Q: The target is a bacterial Fur family transcriptional regulator, with this sequence: MKFSKQRELILNYILNSHEHLTADTIYADLKKDNPELSLGTVYRNLTKLTEIGAIKKVSLPNQVDKFDKNLDPHAHFICDECGSITDINIPGIDEFLDKVSKDDGISIRKYDLTLNGTCKKCKNKK

The starting minibinder is: SELEEFVKKLVVFFFSDDDDVDEDEEVQFERLFKILKRYYPNEYDAEIKRTVRRQMKAYDDENFAEAFPLN

A: All structures and binding effects here are predicted by computer, not measured in a laboratory.

Q: How does the binder fare with K9->V and Q28->Y?

A: It comes out behind in the prediction. V9 still rests on target I52 and Y28 on target F3, which binder L32 now also meets. These contacts don't explain the loss.

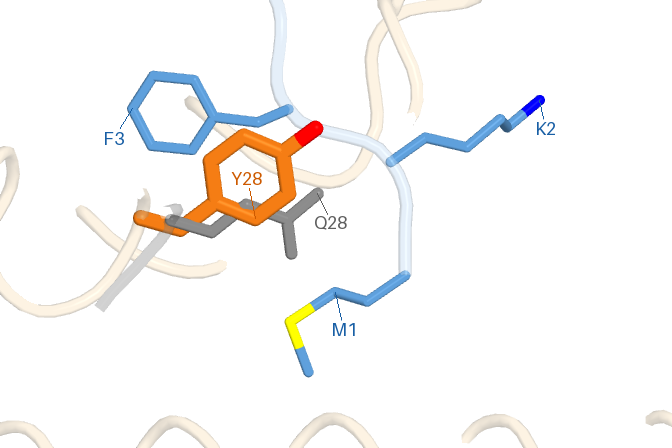
Q28->Y beside target M1, K2 and F3, with old side chains gray, new ones orange and target residues blue. In every panel, a dashed line is a polar contact in that particular model; only those that persist from model to model count as bonds in the text.

Q: What about F14->L, R31->P and D60->E?

A: The prediction puts this mutant about level with the start. L14 keeps its backbone hydrogen bond to target S4 but no longer reaches L11. P31 gives up the salt bridge to target E8, while binder D18 gains one to target K48, perhaps compensating.

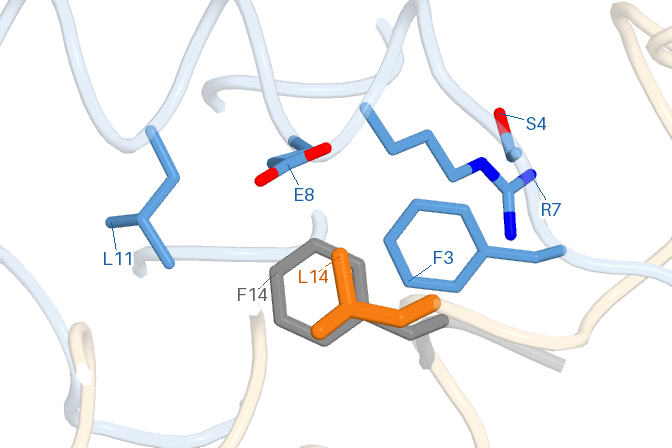
F14->L with target F3, S4, R7, E8 and L11.

Q: And E2->R, F6->L and K9->R, all in the first helix?

A: They come out behind, with no reliable predicted placement. F6 and K9 ordinarily cover target A54 and I52. Disturbing that patch may matter, but no edit is isolated.

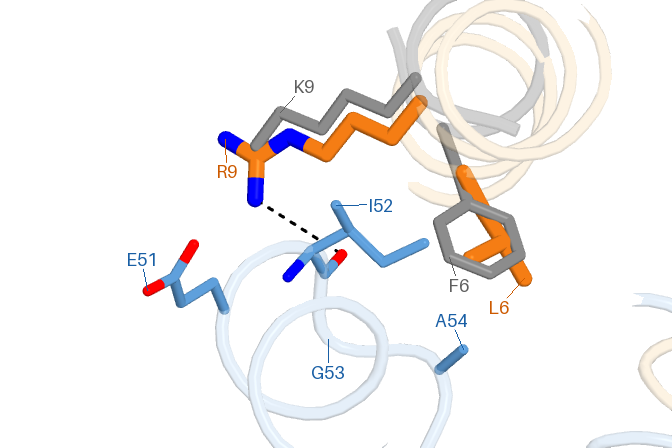
F6->L and K9->R near target E51, I52, G53 and A54.

Q: What do F13->H, E25->D and R31->K do?

A: The mutant falls far behind in the prediction, and its binding position is uncertain. F13 normally nestles among target R7, K48, L49 and I52, whose hydrocarbon portions plausibly suit phenylalanine better than the smaller, polar histidine.

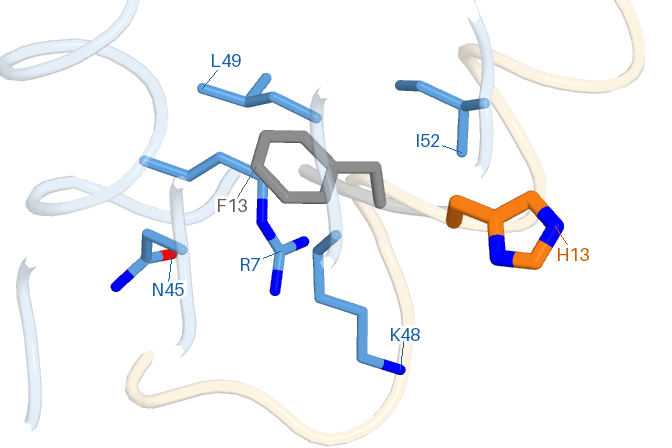
F13->H among target R7, N45, K48, L49 and I52.

Q: How about D18->E, Y39->K and M56->E?

A: These come out far behind, without a dependable modelled complex. Of the replaced residues, only Y39 makes substantial contact, covering target L15, A54 and L71. A charged lysine probably suits that nonpolar surface poorly.

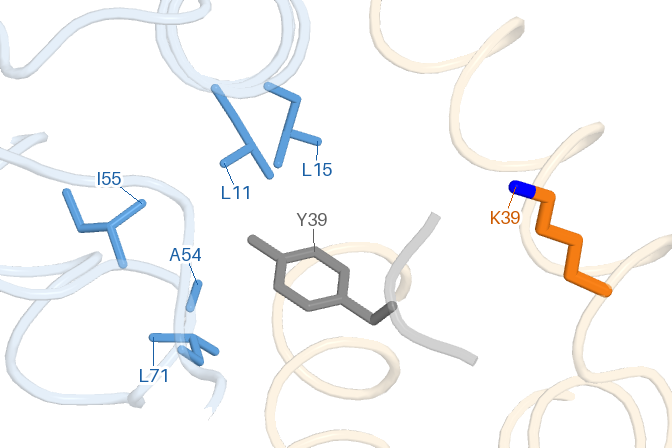
Y39->K, laid onto the earlier design's pose, near target L11, L15, A54, I55 and L71.

Q: What follows from L10->I, F14->L and V21->E?

A: This mutant comes out ahead in the prediction and becomes the running best. L14 still lies against target F3, R7 and E8, I10 grazes target I52 and A54, and E21 brushes target K2. Such small shifts leave the gain unexplained.

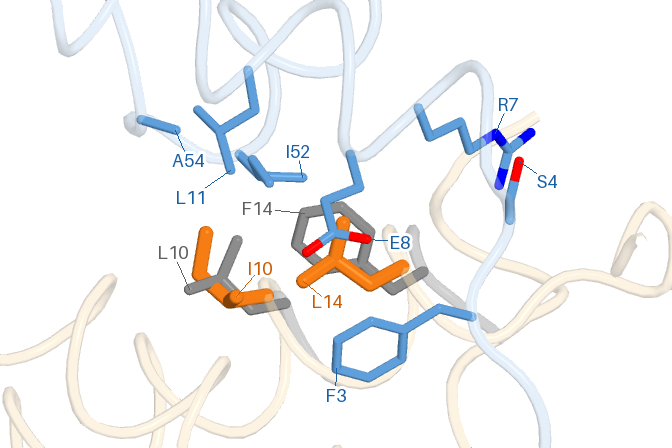
F14->L and L10->I with target F3, S4, R7, E8, L11, I52 and A54.

Q: On that background, what about F6->M and L14->R?

A: The prediction leaves them far behind, with no clear docking. Arginine at 14 would put a positive charge where leucine fits beside target F3 and the positive R7. That is a likely cause, though M6 may contribute.

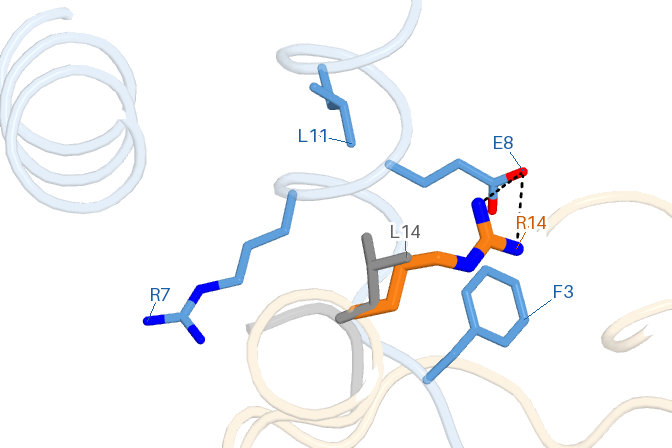
L14->R near target F3, R7, E8 and L11.

Q: And D18->N, L32->V and D60->F?

A: They roughly tie with the running best. The shorter V32 only skims target F3, and F60 meets target M1 as aspartate does. Binder E23 gains a predicted salt bridge to target K5, possibly offsetting the lost packing.

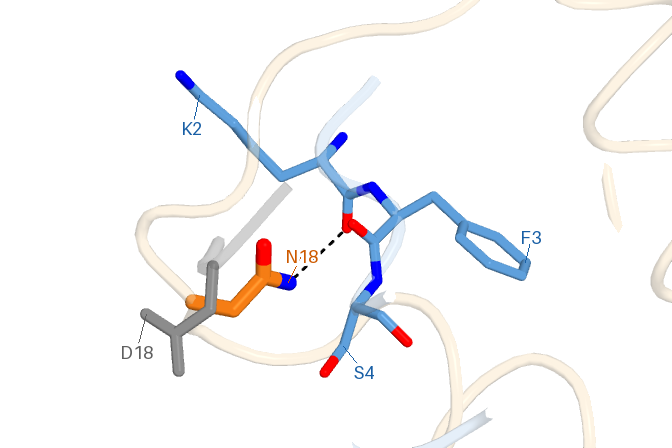
D18->N near target K2, F3 and S4.

Q: What happens with F15->L, Q28->T and D60->R?

A: The prediction puts them ahead, so all three carry forward. L15 keeps target M1 and F3 while releasing K2. T28 trades a hydrogen bond to target M1 for packing against it, and R60 also touches M1. Binder E23 now pairs backbones with M1, so smaller side chains at 15 and 28 may let the target's N-terminus settle in.

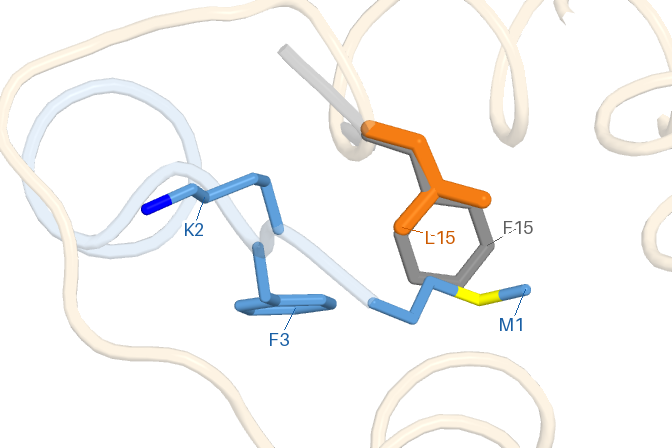
F15->L beside target M1, K2 and F3.

Q: What of L15->W, D20->V and R31->H?

A: This mutant lands far behind in the prediction. W15 still meets target M1 and F3, though its bulk may crowd them. V20 loses the hydrogen bond to the backbone of target K5, and H31 replaces the salt bridge to target E8 with a hydrogen bond. Any of these could hurt.

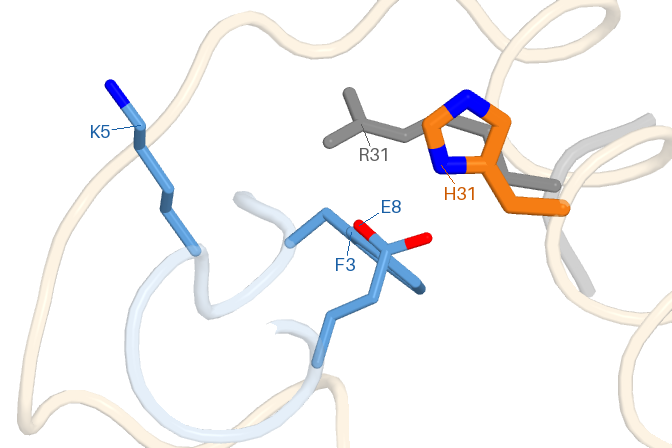
R31->H with target F3, K5 and E8.

Q: How do F13->Q, S16->E and Y39->F fare?

A: Far behind, with no trustworthy predicted arrangement. They remove the ring beside target L49 and I52, the serine that hydrogen-bonds to target R7, and the hydroxyl that probably bonds to the backbone of target A54. Their effects can't be separated.

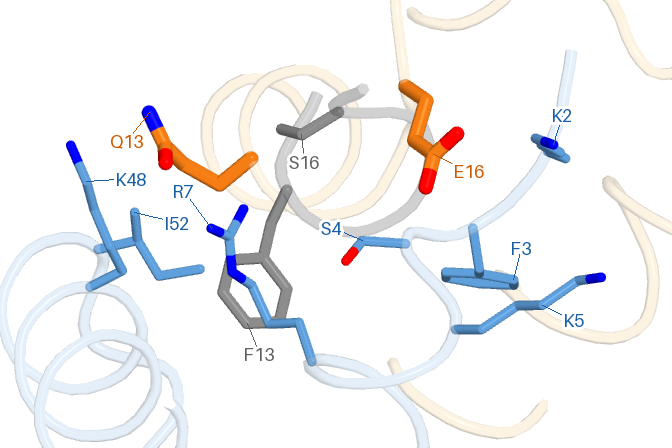
F13->Q and S16->E near target K2, F3, S4, K5, R7, K48 and I52.

Q: And E23->P, R31->L and R60->L?

A: This mutant comes out far behind, and its placement is unresolved. Proline lacks the backbone NH that may pair position 23 with target M1. Leucine can't form a salt bridge to target E8, although the earlier tie with P31 suggests that loss alone can be tolerated.

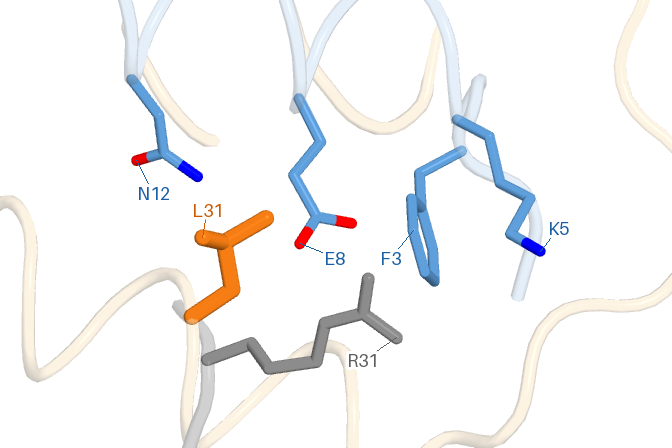
R31->L near target F3, K5, E8 and N12.

Q: What about D22->E with E25->D?

A: The prediction is essentially unchanged, so neither is kept. The longer E22 reaches target M1 and hydrogen-bonds to its backbone, while D25 only grazes M1. An added contact need not bring an advantage.

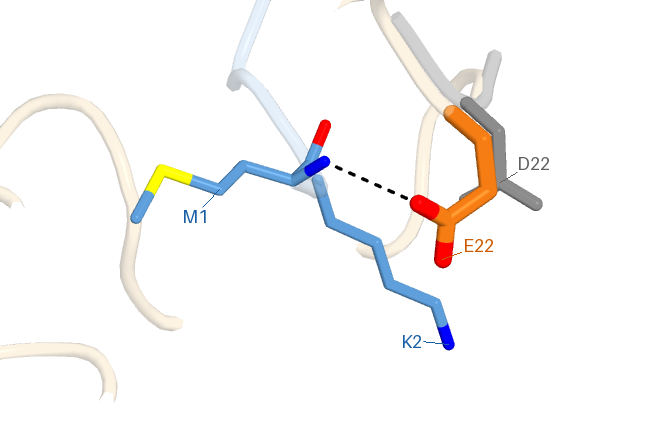
D22->E beside target M1 and K2.

Q: And D22->E with D17->G?

A: That pair comes out ahead in the prediction and joins the running best. E22 makes the same bond to target M1. G17 touches little, but binder D19 now hydrogen-bonds to target S4 and takes over from binder D20 at the backbone of target K5. Glycine's flexibility may permit this loop rearrangement.

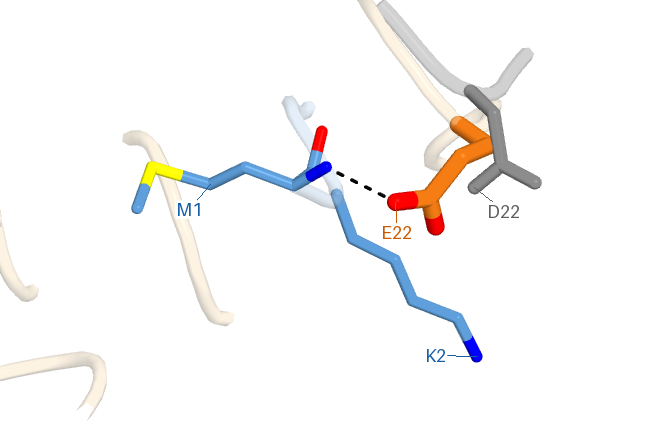
D22->E with target M1 and K2.

Q: What do E23->F, Y44->S and A65->P bring?

A: They slip behind in the prediction. F23 keeps the backbone pairing with target M1 and adds contact with F3, and the other positions have no lasting target contact. The contacts offer no explanation, though proline might strain the binder's third helix.

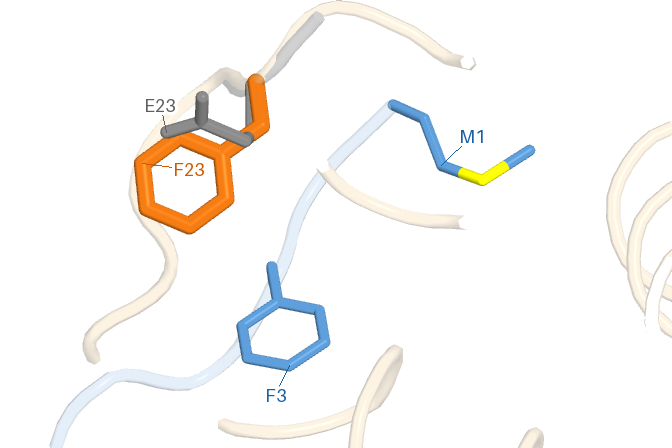
E23->F beside target M1 and F3.

Q: How about L15->A and G17->S?

A: The mutant comes out behind. Alanine is too short to pack against target M1 and F3, and binder D19 loses its predicted hydrogen bonds to target S4, K5 and Q6. A smaller anchor or a stiffer loop could be responsible.

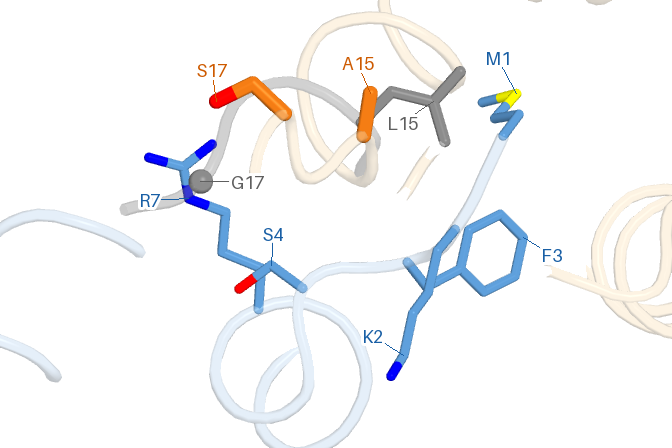
L15->A and G17->S with target M1, K2, F3, S4 and R7.

Q: What about F6->M, F13->Y and D19->Q?

A: The prediction places them behind. M6 stays on target A54, and Y13 largely keeps its site, adding a hydrogen bond to target N45. Q19 drops aspartate's bonds to target S4, K5 and Q6, the most visible loss and a plausible cause.

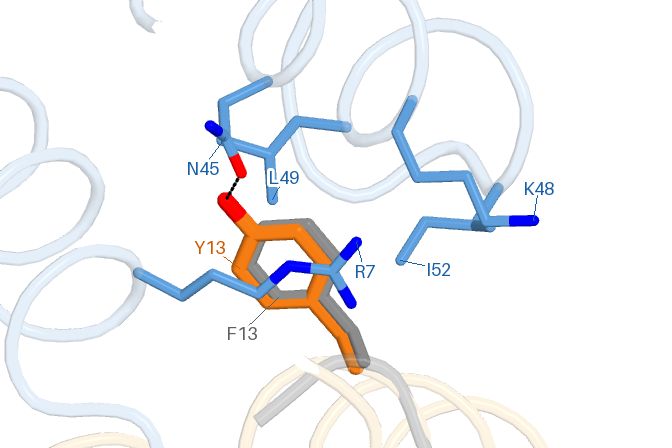
F13->Y among target R7, N45, K48, L49 and I52.

Q: And D20->E, R38->H and A58->E?

A: They come out about even in the prediction and are not kept. E20 retains target K2 but leaves F3. H38 still rests on target L15, giving up hydrogen bonds to L15 and N16 but also easing repulsion from K69, so the effects may cancel.

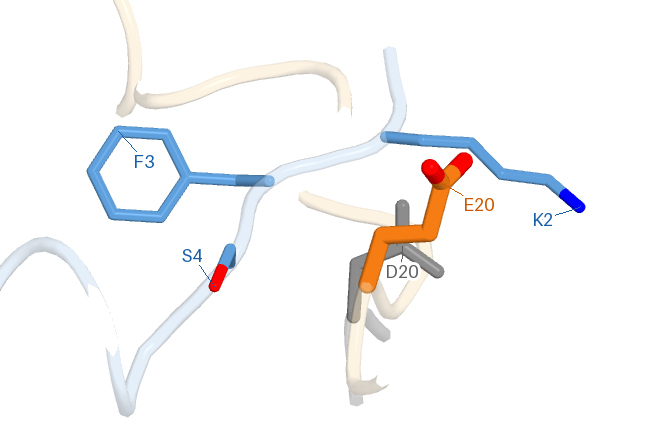
D20->E near target K2, F3 and S4.

Q: Which design is best overall?

A: The one carrying L10->I, F14->L, F15->L, D17->G, V21->E, D22->E, Q28->T and D60->R. It comes out far ahead of the start, with a confidently predicted interface: SELEEFVKKIVVFLLSGDDDEEEDEEVTFERLFKILKRYYPNEYDAEIKRTVRRQMKAYRDENFAEAFPLN

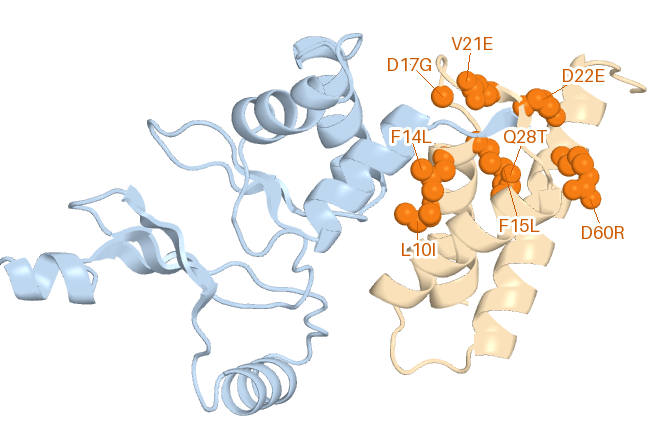
The final complex, with the target pale blue, the binder pale orange and side chains that differ from the start as orange spheres.

Q: What does this target want from a binder?

A: The predictions favor nonpolar cover for two regions, though grouped edits leave each position's role an inference. Binder F13 sits against target L49 and I52, with F6, I35 and Y39 covering target A54, L11 and L15. At the target's N-terminus, leucines at binder positions 14 and 15 and a compact T28 surround F3.

Polar contacts complete the modelled fit. Binder residues 21 to 23 pair backbones with target M1 and F3, and a flexible G17 accompanies D19's bonds to target S4 through Q6. Binder S16 bonds to target R7, while binder E21 and R31 form salt bridges with target K5 and E8. Binder position 60 accepts varied side chains.

The predictions argue against histidine or glutamine at 13, positive charge at 14 or 39, very large or tiny residues at 15, and proline at 23.